# A nanobody against a Desulfosarcina cache domain

The starting design is a 126-residue nanobody that sits, mainly through CDR2, on a cache domain-containing protein from Desulfosarcina, possibly shown here as just one domain.

Target sequence: MKSKGIDTAIKEISSQNNRFVWNDGVSYVFLMNMDCRMLAHPIHPEMTKSNGLLETKDVNGKPMFVDFINAAKKGKGWVKYDWTVPGKDVSKPKHTFIYRVPDTNYFVGAGFYVMAPGEFY

Starting nanobody: EVQLLESGGGLVQAGDSLRLSCAASGRISSRYSFGWFRQAPGKEREFVAAISGLFGILYYADSVKGRFTISRDNAKNTVYLQMNSLKPEDTAIYYCAASSRRGISSPELEEKYDYWGQGTQVTVSS

Modelled complex:
Amino acid sequence: MKSKGIDTAIKEISSQNNRFVWNDGVSYVFLMNMDCRMLAHPIHPEMTKSNGLLETKDVNGKPMFVDFINAAKKGKGWVKYDWTVPGKDVSKPKHTFIYRVPDTNYFVGAGFYVMAPGEFY
Amino acid sequence: EVQLLESGGGLVQAGDSLRLSCAASGRISSRYSFGWFRQAPGKEREFVAAISGLFGILYYADSVKGRFTISRDNAKNTVYLQMNSLKPEDTAIYYCAASSRRGISSPELEEKYDYWGQGTQVTVSS
Repeated sequence: MKSKGIDTAIKEISSQNNRFVWNDGVSYVFLMNMDCRMLAHPIHPEMTKSNGLLETKDVNGKPMFVDFINAAKKGKGWVKYDWTVPGKDVSKPKHTFIYRVPDTNYFVGAGFYVMAPGEFY
Repeated sequence: EVQLLESGGGLVQAGDSLRLSCAASGRISSRYSFGWFRQAPGKEREFVAAISGLFGILYYADSVKGRFTISRDNAKNTVYLQMNSLKPEDTAIYYCAASSRRGISSPELEEKYDYWGQGTQVTVSS
């Protein structure tokens, strides 16, 4: 994304429009840079203020944001970790696909929760 | 009601490390957000670090990033501030604060925190 396009992408992702948030808000796209800063998150926009994501770990001690950076360095990849389901008080296994935007220092991610048969949110 | 008690302060020399503890008791939850603030003599109290309740997202003041680490131990209901490479300008009373909000949108703002400890003195000599 070019610099003008990145500002537009930040606004659209932050607005929770249908293109970047689905499945009743459980699924979404987020935007980060290679310095491990959250640039847009439609569900938890407060994360854009954090300078501590590299040190942040899930409930099992996994440094998922380090793993995001490593996947983005390879261009793309899947990362597994636990994350709180939007609107719920429970943390569930999540698979997030990381994709580095070509020729930029940005990447996007989109995650999917792993559910047991018959389990719903 | 939540009660917070800081400990681990003391007198150290520049370059030393120190670990502060904040023991939480009462109606406390692992979903509470916690912060550390500090107040030097003659100055306003300022934000140091925070850890959110829902995701454990970490926040640091720019002046301490890379030197200080906030963490929590839910089994002990205790929050820690590991302070490395201490400088004389880190001299202050350090306060632990807690918010019942799971996410904290402005962790640097004192008004976002509902409960406060009495503070522990950290003095860093040249």

Residues are numbered sequentially along each chain, not by an antibody scheme. Every structure here is computed, and every verdict on binding comes from a prediction about the interface, not a measurement.

CDR2 stretches from the target's Trp83 and Thr84 to its Lys49–Thr56 segment, where framework residues Tyr60 and Lys65 join in. The binder's Arg31 and Arg102 pair with target Asp89, while CDR3 serines reach target Lys49. Each new design is compared with the parent sequence, meaning the best so far.

## CDR2 and the neighbouring CDR3 contacts

Q: Binder Leu58 rests against target Gly52, Glu55 and Thr56, with backbone hydrogen bonds to Ser50, Gly52 and Thr56. Binder Arg102 forms a salt bridge with target Asp89. Would a design with L58F and R102L be preferred over the parent sequence?

A: No, the parent is predicted to bind far better. The mutant cannot be placed reliably on the target. A phenyl ring may crowd the backbone pairing, though either mutation could be responsible.

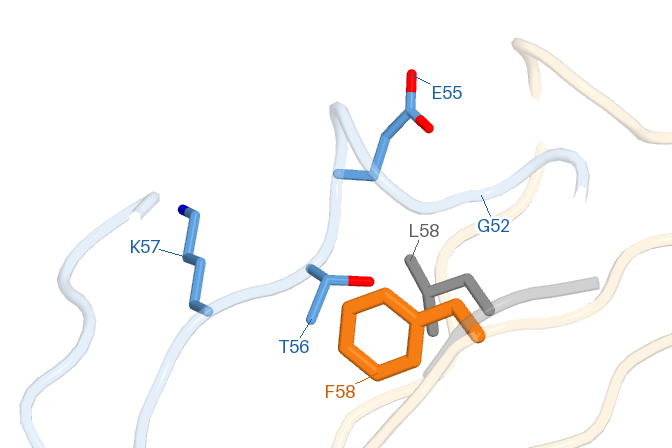
L58F near target Gly52, Glu55, Thr56 and Lys57, with the old side chain gray, the new one orange and the target's residues blue. In every panel, a dashed line is a polar contact in that particular model; a bond that most other predictions lack is treated as absent in the text.

Q: Binder Phe55 lies against target His44, Trp83 and Thr84, while binder Ile104 only grazes target Glu46. Is a design with F55M and I104L going to bind worse?

A: No, far better by prediction, and it becomes the parent sequence. Both new residues keep the old partners, and binder Leu54 gains contact with target Asp89. Flexible methionine may fit more comfortably than a rigid ring, but the contacts do little to explain so large a gain or divide the credit.

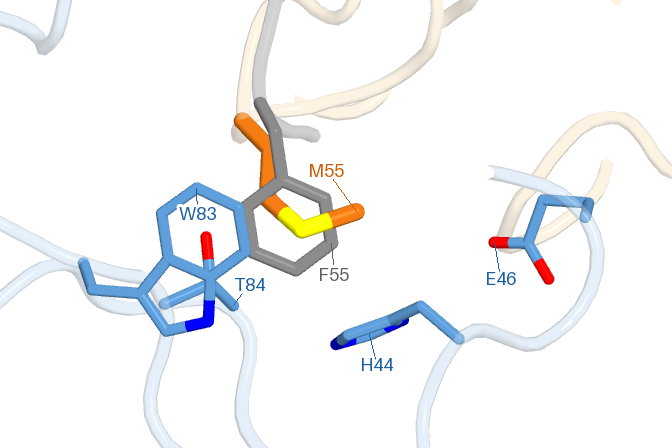
F55M with target His44, Glu46, Trp83 and Thr84.

Q: Binder Gly56 brushes target Thr56, and binder Tyr59 leans on target Lys49 and Ser50. How do G56P and Y59F affect recognition?

A: Predicted recognition suffers. Phe59 keeps its partners and adds target Glu46, and Pro56 skims target Thr56 and Lys57, but binder Leu58 loses its backbone bond to target Thr56. Proline may strain the loop, or the tyrosine hydroxyl may matter.

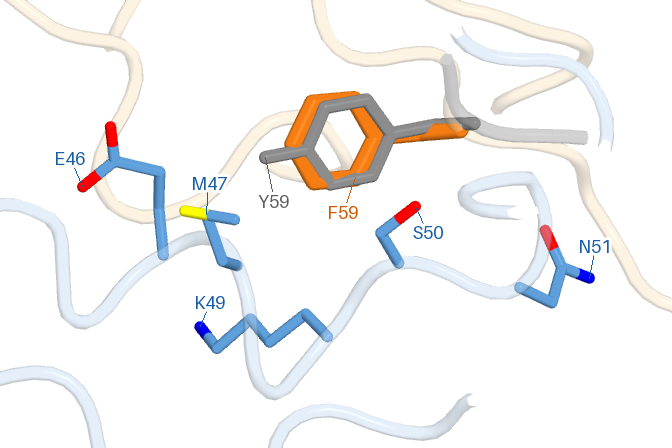
Y59F with target Glu46, Lys49 and Ser50.

Q: Binder Leu54 now touches target Asp89 and Val90, and binder Arg102 still pairs with Asp89. Claim: L54G with R102S makes a better binder. Agree or disagree?

A: Disagree; the prediction is about equal, so the parent stays. Gly54 hardly reaches target Thr84, and Ser102 has no lasting partner. The lost contacts seem dispensable, perhaps because exposed salt bridges gain little over contact with water.

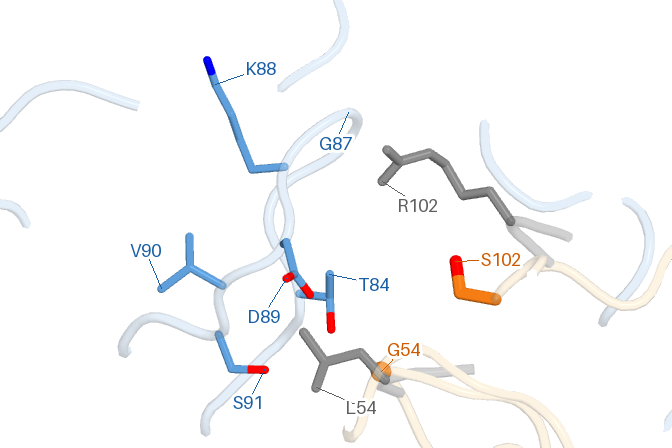
L54G and R102S with target Thr84, Asp89 and Val90.

Q: Binder Tyr59 covers target Lys49 and Ser50, and binder Leu104 just reaches target Glu46. Would a design with Y59N and L104F be preferred?

A: No, the parent is expected to bind better. Phe104 remains peripheral, and Asn59 touches only Ser50. Binder Ser105 and Ser106 lose their hydrogen bonds to target Lys49, and binder Ile57 leaves target Trp83. The tyrosine ring may hold the lysine where CDR3 can meet it.

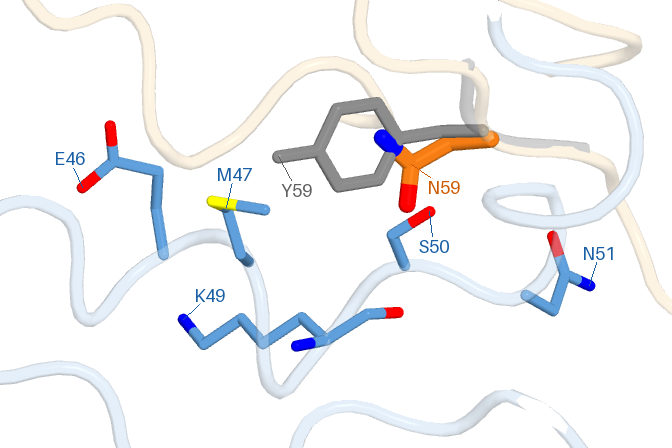
Y59N with target Lys49, Ser50 and Asn51.

## The hydrophobic patch and the Lys49 region

Q: Binder Ile57 nestles against target Met47, Leu53 and Trp83, while binder Leu54 meets target Asp89 and Val90. Is a design with L54I and I57P going to bind worse?

A: Yes, the prediction is far worse. Ile54 keeps Asp89, but Pro57 only skims target Met47, Leu53 and Thr56. A new hydrogen bond from binder Lys65 to the target's Asn51 backbone does not compensate. Since position 54 tolerated glycine, the underfilled hydrophobic patch is the likelier cause.

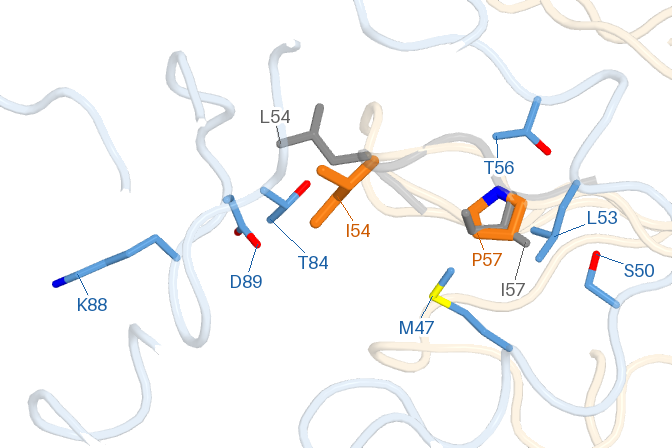
I57P and L54I with target Met47, Leu53, Thr56 and Asp89.

Q: Binder Gly56 lies lightly against target Thr56, and binder Ser105 has a backbone hydrogen bond to target Lys49. What do G56T and S105R do to recognition?

A: Modelled recognition suffers, despite new contacts. The binder's Thr56 bonds to the backbone of target Lys57. Arg105 trades the Lys49 bond for packing on target Pro45 and a salt bridge with Glu46. That may be a poor exchange, or the loop may need glycine's flexibility.

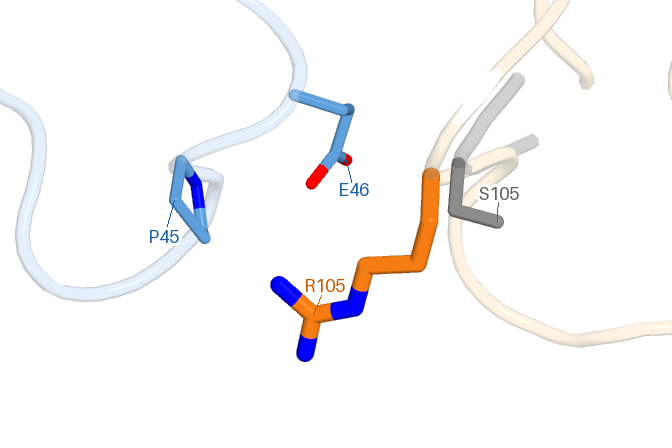
S105R with target Pro45 and Glu46.

Q: Binder Ile57 fills the patch at target Met47, Leu53 and Trp83, and binder Ser106 hydrogen-bonds to target Lys49. Claim: I57Y with S106T improves on the parent sequence. Agree or disagree?

A: Disagree; it is predicted to bind far worse, and no trustworthy arrangement of the complex emerges. Serine to threonine is a modest change, so suspicion falls on the bulky, polar-tipped tyrosine.

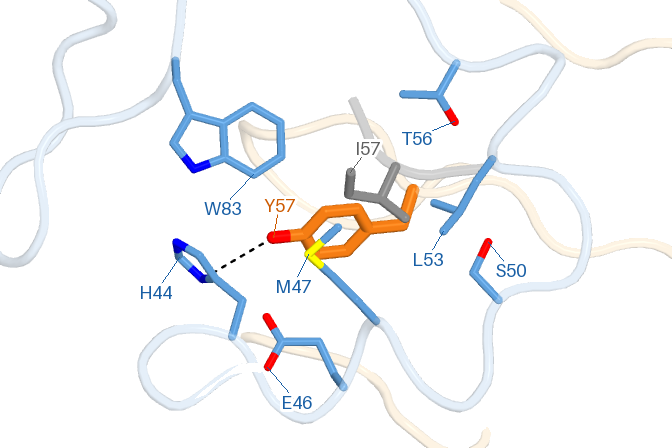
I57Y with target Met47, Leu53 and Trp83.

Q: Binder Tyr59 sits on target Lys49 and Ser50, with binder Leu104 at the fringe of target Glu46. Would a design with Y59D and L104I be preferred?

A: No, the parent has the better predicted binding. Ile104 stays marginal, and Asp59 touches only Ser50, forming no salt bridge with Lys49. A negative charge here apparently cannot replace the ring's reach, though reverting position 104 may contribute.

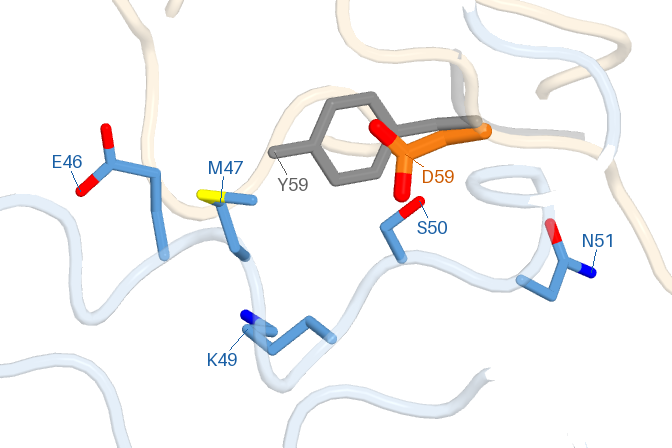
Y59D with target Glu46, Lys49 and Ser50.

## From the Thr84 strand across to Gly52

Q: Binder Met55 contacts target His44, Trp83 and Thr84, and binder Ser106 hydrogen-bonds to target Lys49. Is a design with M55N and S106D going to bind worse?

A: No, it is predicted to bind better and becomes the parent sequence. Asn55 gives up His44, stays against Trp83 and hydrogen-bonds to both the backbone and side chain of Thr84. Asp106 forms a salt bridge with Lys49. Each seems to complement its polar partner, although their contributions cannot be separated.

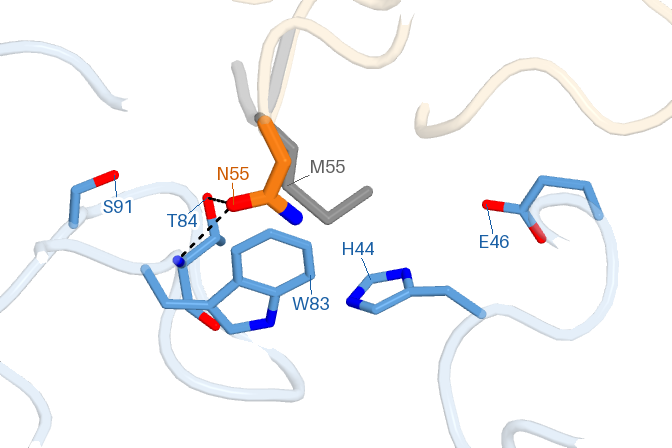
M55N with target His44, Trp83 and Thr84.

Q: Binder Tyr59 still lies along target Lys49 and Ser50, and the backbone of binder Ser105 bonds to Lys49. How does recognition change with Y59V and S105L?

A: It suffers badly in the prediction. Val59 retains only Ser50, and Leu105 meets target Glu46 instead of Lys49. Binder Leu58 loses its hold on target Thr56, and binder Tyr60 its packing on target Gly52. Weakening the grip on Lys49 may unsettle this whole stretch.

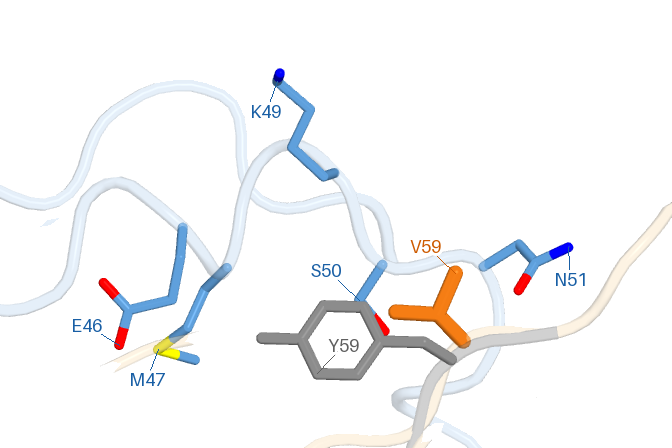
Y59V with target Lys49, Ser50 and Asn51.

Q: Binder Ile57 sits on target Met47, Leu53 and Trp83, while binder Leu58 follows target Ser50, Gly52, Glu55 and Thr56. Claim: I57F with L58V makes a better binder. Agree or disagree?

A: Disagree; computed binding is far worse. Phe57 gains His44 on the target but loses Leu53, and Val58 keeps only Ser50 and Gly52. Binder Gly56 and Tyr60 pick up bonds to target Thr56 and Glu55 respectively, while binder Lys65 loses its Glu55 salt bridge. The altered shapes probably shift the loop's seating.

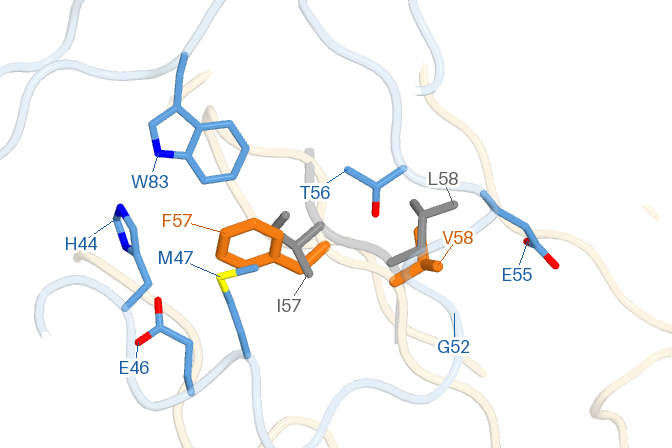
L58V and I57F with target His44, Met47, Gly52, Glu55 and Trp83.

Q: Binder Leu58 makes backbone bonds to target Ser50, Gly52 and Thr56 and packs against Gly52, Glu55 and Thr56. Binder Ser105 bonds to target Lys49. Would a design with L58N and S105R be preferred?

A: No; neither is predicted to bind better, and the parent stays. Asn58 preserves the backbone bonds and loses only the Thr56 packing, while binder Tyr60 adds contact with target Glu55. This time Arg105 keeps the Lys49 bond. Backbone geometry seems central, and asparagine, unlike valine or phenylalanine, resembles leucine in shape.

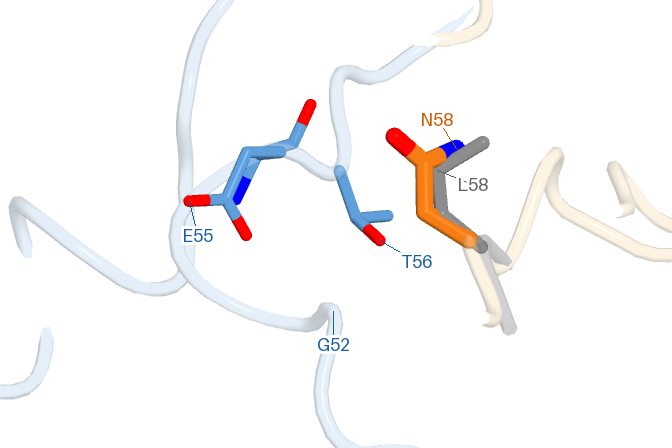
L58N with target Gly52, Glu55 and Thr56.

Q: Binder Asn55 touches target Trp83 and hydrogen-bonds to Thr84, while binder Asp106 pairs with target Lys49. Is a design with N55V and D106F going to bind worse?

A: Yes, it is expected to bind far worse. Val55 merely touches Trp83, and Phe106 rests on Lys49 without balancing its charge. Losing the polar links at both places probably explains the drop.

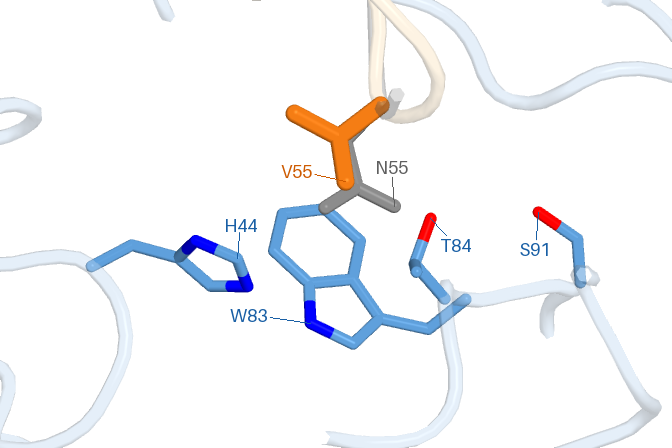
N55V with target His44, Trp83 and Thr84.

Q: In this parent, binder Leu54 contacts target Thr84 and Asp89, and binder Arg102 pairs with Asp89. What effect do L54G and R102S have on recognition here?

A: Predicted recognition looks essentially the same, so the parent is kept. Gly54 grazes Thr84, Ser102 finds no stable partner, and binder Asn55 adds packing on Thr84. Again, these side chains appear optional.

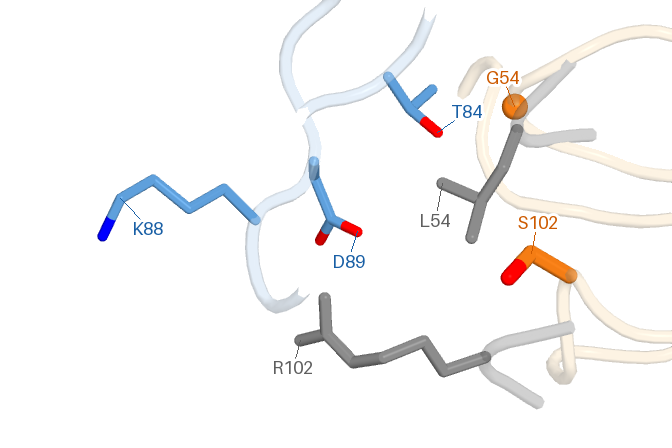
L54G and R102S with target Thr84, Lys88 and Asp89.

## What the target wants

The best design carries F55N, I104L and S106D relative to the start. It is predicted to bind far better, with a confidently modelled interface.

Final nanobody: EVQLLESGGGLVQAGDSLRLSCAASGRISSRYSFGWFRQAPGKEREFVAAISGLNGILYYADSVKGRFTISRDNAKNTVYLQMNSLKPEDTAIYYCAASSRRGLSDPELEEKYDYWGQGTQVTVSS

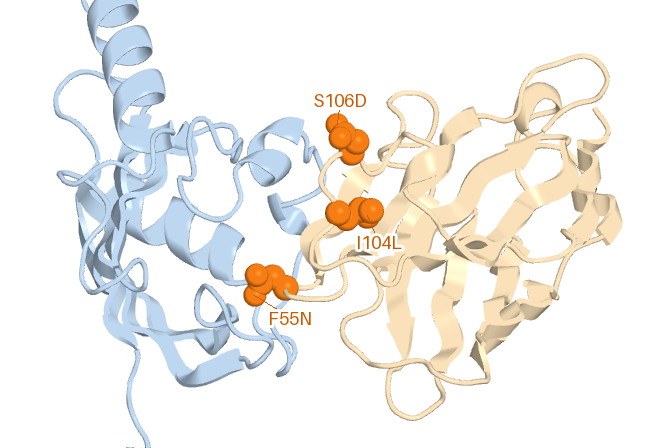
The final complex, with the target pale blue, the binder pale orange and side chains that differ from the start shown as orange spheres.

The predictions favor a CDR2 that fits closely, with isoleucine at binder position 57 against target Met47, Leu53 and Trp83. Position 58 appears to need a leucine-like shape that preserves backbone bonding around target Gly52. At position 55, the favored design uses asparagine to bond with target Thr84, though methionine also features in an improved design.

Target Lys49 is the other focus, met by the binder's Tyr59 ring, Ser105 backbone, and acidic Asp106 and Glu108. Binder Arg31 pairs with target Asp89 and Lys65 with target Glu55, but neither is tested by mutation. Binder Leu54 and Arg102 look free to shrink, and Leu104 makes little direct contact.

The predictions argue against proline or aromatics at binder position 57, phenylalanine or valine at 58, replacing Gly56 or Tyr59, and swapping Asn55 and Asp106 together for hydrophobic residues. Because the mutations come in pairs, each single-position preference remains an inference.